User: The target is a SAP domain-containing protein from Chloroflexota: MDFEEFLQHFRSDDLSYALKSLELPTTGNKPDRVSRLVDLEKNGTEVKQILRAFRVDDVKRAAKSVGLI

The starting binder is an antibody Fv: VH: QVQLQQSAAELARPGASVKMSCKASGYTFTGYFMHWVKQRPGQGLEWIGYIDPYDGDTEYNQNFKDKTTLTADKSSSTAYMQLNSLTSEDSAVYYCARTGGNSGFAYWGQGTLVTVSA VL: DIVLTQSPASLAVSLGQRATISCRASESLDNHILAFLNWFQQTPGQPPKLLIYGTSNLASGVPARFSGSGSGTDFSLNIHPMEEDDTAMYFCQQLDLVSTTFGGGTKLEIK

A model of the two together, with the target as the first chain:
Amino acid sequence: MDFEEFLQHFRSDDLSYALKSLELPTTGNKPDRVSRLVDLEKNGTEVKQILRAFRVDDVKRAAKSVGLI
Amino acid sequence: QVQLQQSAAELARPGASVKMSCKASGYTFTGYFMHWVKQRPGQGLEWIGYIDPYDGDTEYNQNFKDKTTLTADKSSSTAYMQLNSLTSEDSAVYYCARTGGNSGFAYWGQGTLVTVSA
Amino acid sequence: DIVLTQSPASLAVSLGQRATISCRASESLDNHILAFLNWFQQTPGQPPKLLIYGTSNLASGVPARFSGSGSGTDFSLNIHPMEEDDTAMYFCQQLDLVSTTFGGGTKLEIK
């Protein structure tokens, strides 16, 4: 499962929280928010560091949704 | 401001059950898990488990899964923990706690003392 | 489960000196997505207070004389200078995707 696909398992509000933590724009719909986080990964930010911008509970919820835990 | 208000101390006999509450205010109740932690007098902290108030999903420490039941009521922003088949080993302070977002447990209730005596 | 071992169990430090508390994890935390190593202070009759999260980040309202460091299996909390109000129990915590565990605690007091 790639990072963009994993991000689809987050709520749009969860994505907004992470973007705000990363000092990135929170505007737009869910695809816009996902795209900004994917661009960070494509520009060299490690997935682990991006996920640490989320609430811990959001990451746990998404991981359960995809069956990782 | 985030507040977690716990119910009053409980005195119980062995074999009984108790149910305590943790009322949340100052944040969106369904946005965060509610964790529960046990502390016996003069001892360390033991994680009991969490509940996701959004959908009622729970996760338990294996040592507590047969002892505890976690529930939540969205309408009152209150989480509950029930302890069953009490023994003297269950005498402790029980805390509810919430993460600070991407941190450890930044917010704690004041604790509920449970005393189990014959 | 990840076991956290704190040392020492008890420590007495003179005012103004440096206190160092260690926390060792039973496995490396470097590869875990959310394996945050956090530190708490607890005075008698009070709930724990978050001091440090994510190994080295100071929690809101915590004085700069507290600091955290470490990686892999070895983490530490440093208090410098030691003040009278720092007499307390201190706990480390790991928080990952599946569970959270606490260290056994370290009692810190004025020498």

Where do they meet?

Model: On a largely helical face of the target. I mark the antibody's heavy and light chains H: and L:, number each sequentially, and leave target residues unprefixed. The light chain covers hydrophobic Leu51, Val56, Val59 and Ile69, while H:Asp52 forms a salt bridge with Arg61, and H:Asp57 and H:Glu59 pair with Lys64. All structures and outcomes here are computed, with no experiment to confirm them.

User: What does H:Y32H/H:F33R do to the starting design?

Model: It is computed to be strongly unfavorable. In CDR-H1, H:Tyr32 lies against Arg55, and H:Phe33 against Asp57 and Lys60. The variant has no reliable placement, so its contacts cannot explain the result. The starting design remains the incumbent, our best so far.

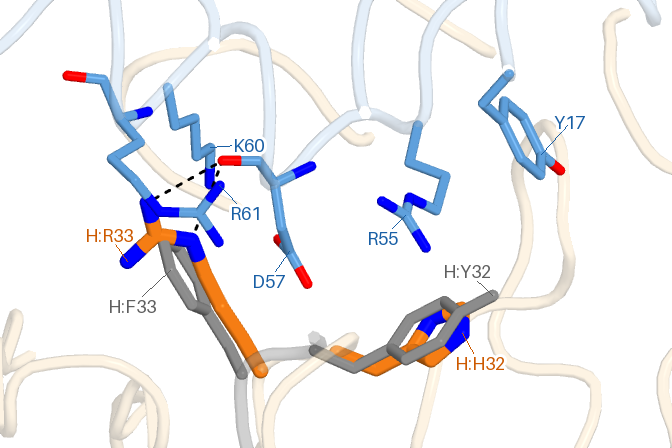
H:Y32H/H:F33R near Arg55, Asp57 and Lys60, with old side chains gray, new ones orange and target residues blue. The close-ups each come from a single predicted structure, whose polar contacts are dashed; the text counts only contacts that most of the models share.

User: And H:F33I/L:F36Y?

Model: Predicted affinity increases, making this the incumbent. H:Ile33 keeps the phenylalanine's contacts, including a backbone hydrogen bond to Asp57. In CDR-L1, L:Phe36 simply rested against Arg52, whereas L:Tyr36 hydrogen-bonds to its backbone and touches Val56. The added hydroxyl may help, but neither replacement is isolated.

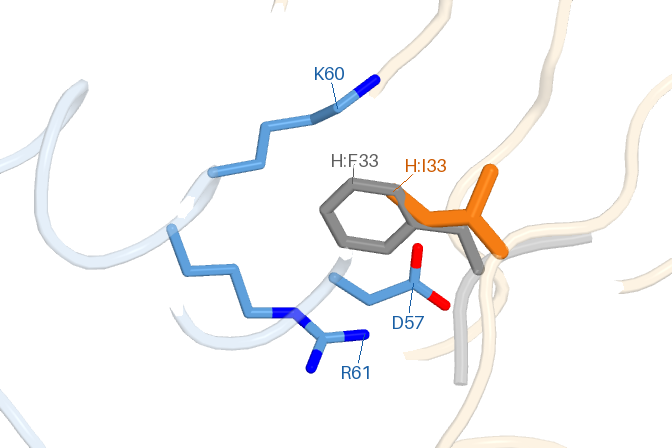
H:F33I beside Asp57, Lys60 and Arg61.

User: What about H:Y50V/H:D52W in CDR-H2?

Model: This is expected to be a much weaker binder. Valine loses the contact H:Tyr50 makes with Lys60, tryptophan touches Arg61 without the aspartate's salt bridge, and the pose shifts. Giving up that charge pair is a plausible cost.

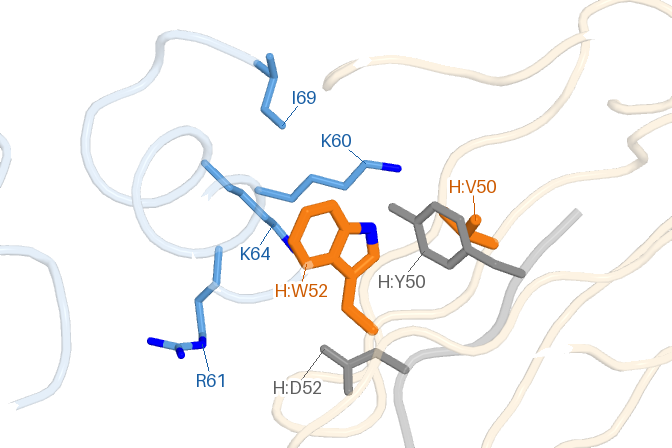
H:Y50V/H:D52W near Lys60, Arg61 and Lys64.

User: How does H:S103T/L:I33L fare?

Model: It is computed to be favorable, and both replacements are carried forward. H:Thr103 in CDR-H3 only grazes Val56, as serine did. L:Leu33 meets Leu51 where isoleucine met Leu68, and H:Asn102 gains a backbone hydrogen bond to Tyr17. Subtle reseating of the loops may account for the gain.

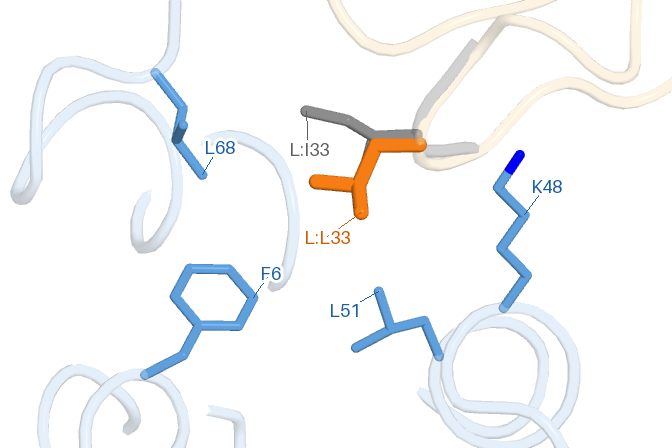
L:I33L among Phe6, Lys48, Leu51 and Leu68.

User: What happens with H:G31L/H:Y54R?

Model: Predicted affinity increases, and this becomes the incumbent. H:Leu31 retains glycine's backbone hydrogen bond to Arg61 and adds a side chain against Arg55. H:Tyr54 had no persistent contact by this point, while H:Arg54 lies along Arg11 and Arg61. Arginines can stack, so the added packing may outweigh repulsion between like charges.

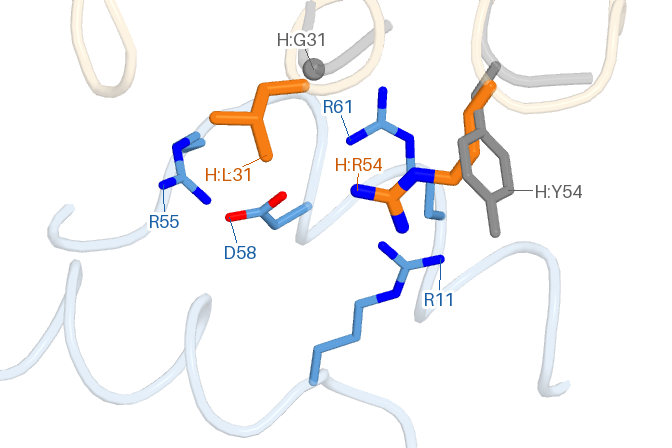
H:G31L/H:Y54R near Arg11, Arg55 and Arg61.

User: And H:G101E/L:L97V?

Model: Predicted affinity decreases sharply. H:Glu101 keeps glycine's backbone bond with Val56 and hydrogen-bonds to Tyr17, but H:Asn102 loses its hold on that tyrosine. In CDR-L3, L:Val97 preserves leucine's contacts with Val59 and Lys60 and adds Ile69. The glutamate may be displacing its neighbor.

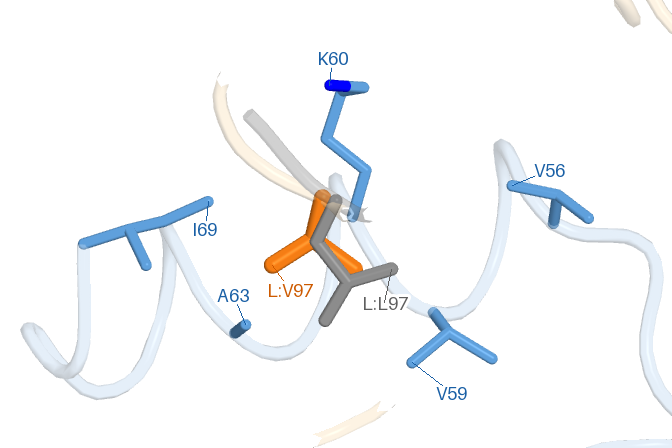
L:L97V beside Val59, Lys60 and Ile69.

User: What do the tryptophans of H:N102W/L:H32W do?

Model: The pair is computed to be unfavorable. H:Asn102 hydrogen-bonds to Tyr17 and Ser21, whereas H:Trp102 turns to Arg52, Phe54, Val56 and Val59, and L:Leu34 loses both valines. L:Trp32 also drops histidine's backbone bond to Lys48. The new bulk seems to compete with existing packing.

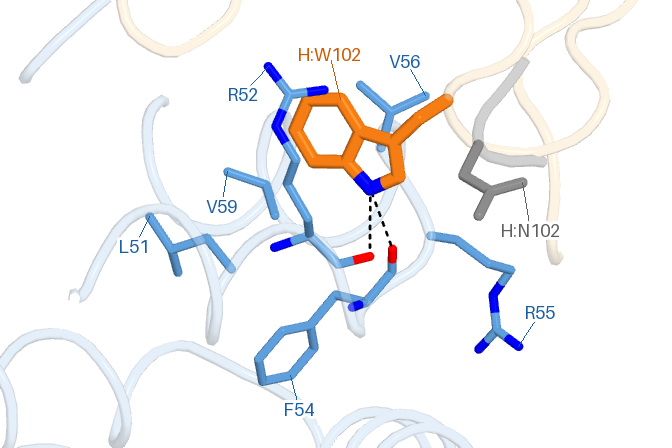
H:N102W near Arg52, Phe54, Val56 and Val59, with the old binder laid onto the new pose.

User: What about H:Y50V with a different partner, H:Y50V/L:D30I?

Model: Predicted affinity is about unchanged, so the incumbent stays. H:Val50 again loses Lys60, but H:Glu59 gains salt bridges to Lys60 and Lys64. L:Ile30 keeps aspartate's bond to Lys48, which uses the binder's backbone. This points toward H:D52W as the earlier problem, although the background differs.

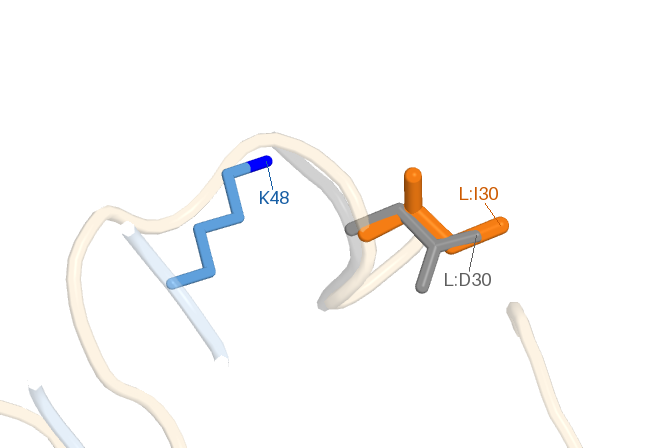
L:D30I beside Lys48.

User: How about H:N102E/L:Y36K?

Model: It is expected to be a weaker binder. H:Glu102 hydrogen-bonds to Tyr17 but lacks asparagine's link to Ser21. L:Lys36 trades tyrosine's hydrogen bond and packing for a positive charge near Arg52, and CDR-L1 loses its backbone bonds to Lys48. Repulsion may contribute.

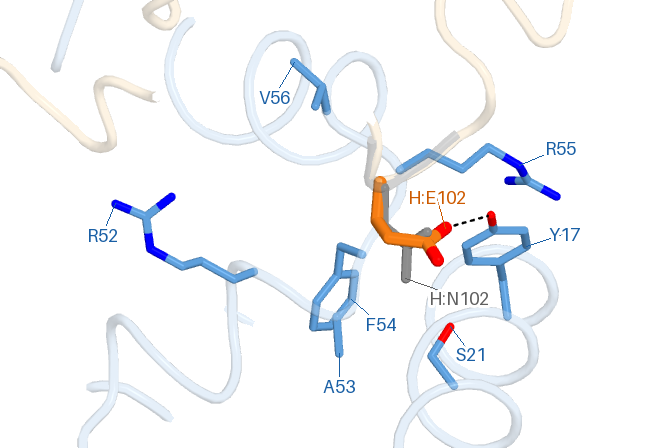
H:N102E near Tyr17, Ser21 and Arg52.

User: What follows from H:R54F/H:T99G?

Model: A large decrease in predicted affinity. H:Phe54 only brushes Arg61, giving up arginine's packing there and on Arg11. Position H:99 scarcely reaches Asp57 with either residue, yet the backbone bond to Val56 moves from H:Gly101 to H:Gly100, and H:Asn102 loses its bond to Tyr17. An extra glycine may loosen CDR-H3.

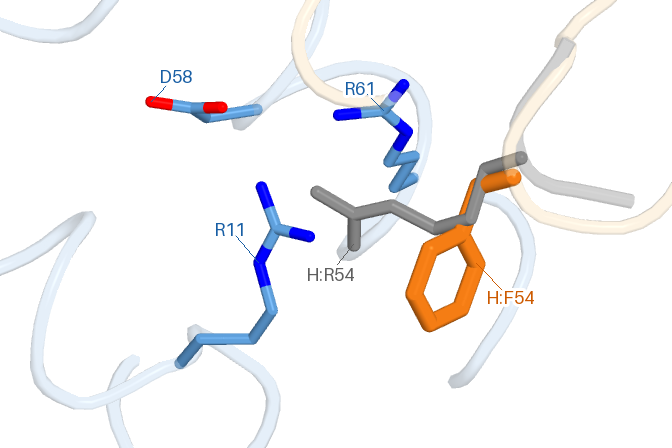
H:R54F near Arg11, Asp58 and Arg61.

User: And H:G101Q/L:L33F?

Model: This design is computed to be unfavorable. L:Phe33 touches Leu51 just as leucine does. H:Gln101 gains a hydrogen bond to Tyr17 but loses glycine's bond with Val56, and H:Asn102 lets go of Tyr17 and Ser21. Again, a side chain at H:101 appears to disturb its neighbor.

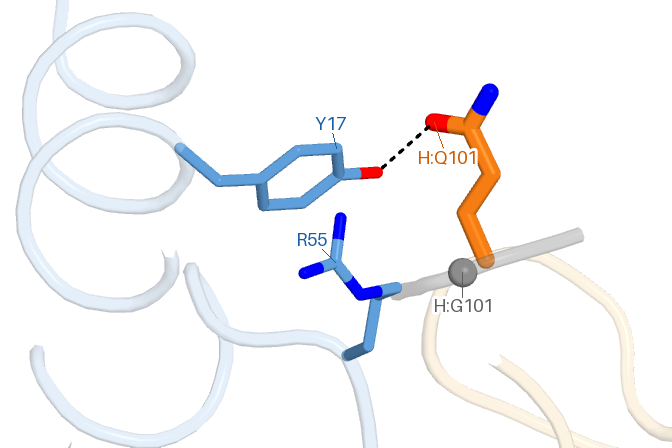
H:G101Q near Tyr17 and Arg55.

User: What is the effect of H:D52K/H:N102Q?

Model: The expected result is a far weaker binder. The replacements reverse the charge facing Arg61 and lengthen the amide that reaches Tyr17 and Ser21. Either could hurt, but the complex is too uncertain to yield new contacts.

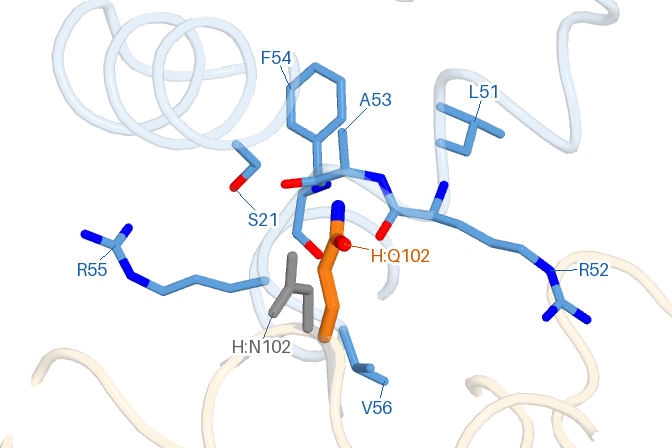
H:N102Q near Ser21, Arg52 and Ala53, with the variant laid onto the earlier design's pose.

User: What about L:H32R/L:L33I?

Model: It is computed to be roughly neutral and is not kept. L:Arg32 preserves histidine's backbone bond to Lys48, and L:Ile33 switches from Leu51 back to Leu68. Either hydrophobic contact seems workable.

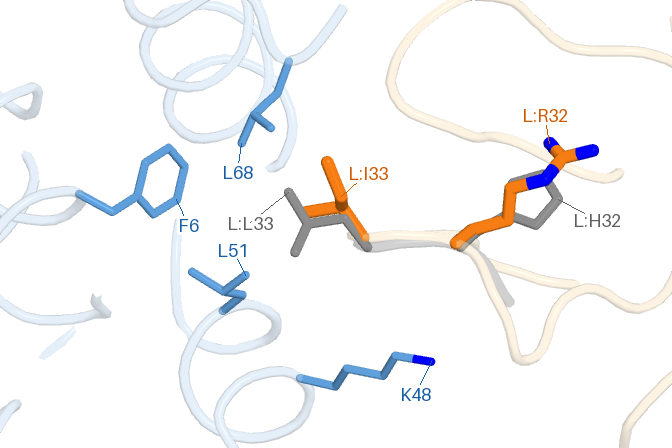
L:H32R/L:L33I near Lys48, Leu51 and Leu68.

User: And H:L31K/L:Y36L?

Model: Predicted affinity holds about level, leaving the incumbent in place. H:Lys31 keeps leucine's contacts and adds a salt bridge to Asp13, though its charge sits near Arg55. L:Leu36 still touches Arg52 but loses tyrosine's hydrogen bond and Val56 contact. Gains and losses may cancel.

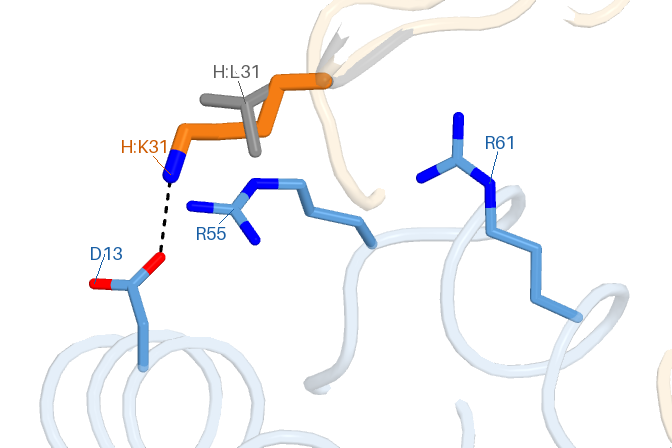
H:L31K near Asp13, Arg55 and Arg61.

User: How does H:I33F/L:H32Y compare?

Model: It is expected to bind about as well as the incumbent, which stays. H:Phe33 keeps isoleucine's contacts with Asp57 and Lys60 and adds Arg61, while L:Tyr32 maintains the backbone bond to Lys48. Both positions appear to allow some variety.

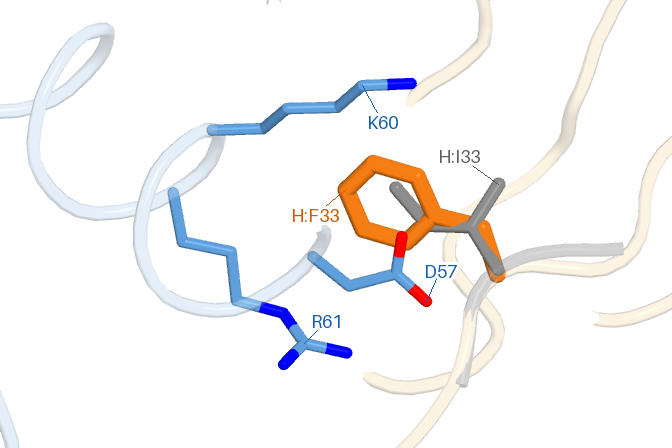
H:I33F beside Asp57, Lys60 and Arg61.

User: What does H:I33G/L:L34E do?

Model: Predicted affinity decreases. H:Gly33 retains the backbone bond to Asp57 but has no side chain to lay against Asp57 and Lys60. L:Leu34 covers Arg52, Val56 and Val59, while L:Glu34 keeps only Val59. Lost packing and a charge on a hydrophobic patch are both plausible costs.

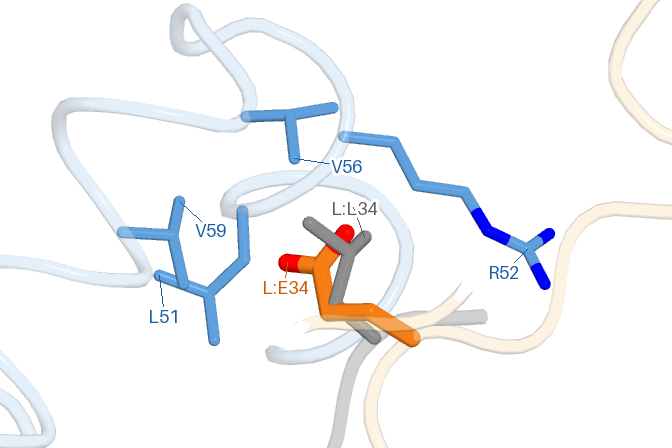
L:L34E near Arg52, Val56 and Val59.

User: And H:I33F/L:L97I?

Model: The computed effect is negligible, so neither is adopted. H:Phe33 again adds Arg61. L:Ile97 keeps leucine's contacts, adds a backbone bond to Lys60 and reaches Ile69, which L:Val98 releases. The contacts seem mostly redistributed.

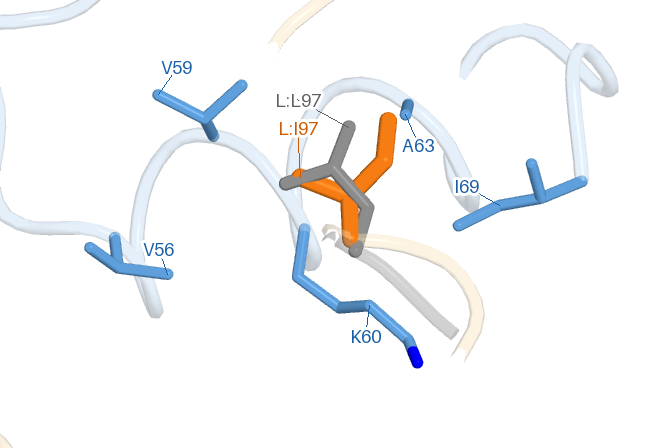
L:L97I beside Val59, Lys60 and Ile69.

User: What about H:G101A/L:Y36H?

Model: It is computed to be unfavorable. H:Ala101 keeps the backbone bond with Val56, yet H:Asn102 leaves Tyr17 and Ser21 for the Arg52 backbone. L:His36 hydrogen-bonds to Arg52 but lacks tyrosine's packing there and on Val56. Even a methyl at H:101 may unsettle the loop, though its effect is not isolated.

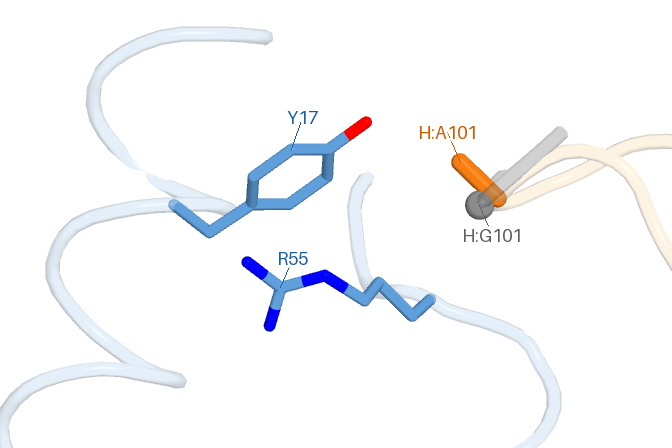
H:G101A near Tyr17 and Arg55.

User: Which design is best overall?

Model: The incumbent, carrying H:G31L/H:F33I/H:Y54R/H:S103T/L:I33L/L:F36Y. It has a confidently modelled interface and is expected to be a much stronger binder than the start.

Its sequences are: VH: QVQLQQSAAELARPGASVKMSCKASGYTFTLYIMHWVKQRPGQGLEWIGYIDPRDGDTEYNQNFKDKTTLTADKSSSTAYMQLNSLTSEDSAVYYCARTGGNTGFAYWGQGTLVTVSA VL: DIVLTQSPASLAVSLGQRATISCRASESLDNHLLAYLNWFQQTPGQPPKLLIYGTSNLASGVPARFSGSGSGTDFSLNIHPMEEDDTAMYFCQQLDLVSTTFGGGTKLEIK

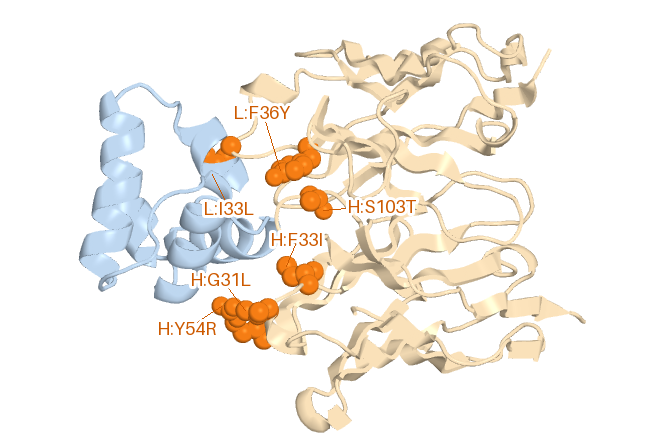
The whole final complex, with the target pale blue, the binder pale orange and side chains that differ from the start as orange spheres.

User: So what does this target want from a binder?

Model: The predictions favor hydrophobic cover for Leu51, Val56, Val59 and Ile69, supplied by L:Leu33, L:Leu34, leucine or isoleucine at L:97, and L:Val98. L:Tyr36 suits the Arg52 backbone, though leucine is tolerated alongside H:Lys31.

On the heavy chain, they favor acids at H:52 and H:57 facing Arg61 and Lys64, isoleucine or phenylalanine at H:33 over Asp57 and Lys60, and long side chains at H:31 and H:54 against the target's arginines. In CDR-H3, they favor H:Gly101 against the Val56 backbone and H:Asn102 reaching Tyr17 and Ser21. L:30 and L:32 bond to Lys48 through their backbones and allow more variety.

Because the replacements come in pairs, individual blame is an inference. Still, the predictions argue against replacing H:Asp52, H:Gly101 or H:Asn102, putting arginine or glycine at H:33, or placing glutamate at L:34, lysine at L:36 or tryptophan at L:32.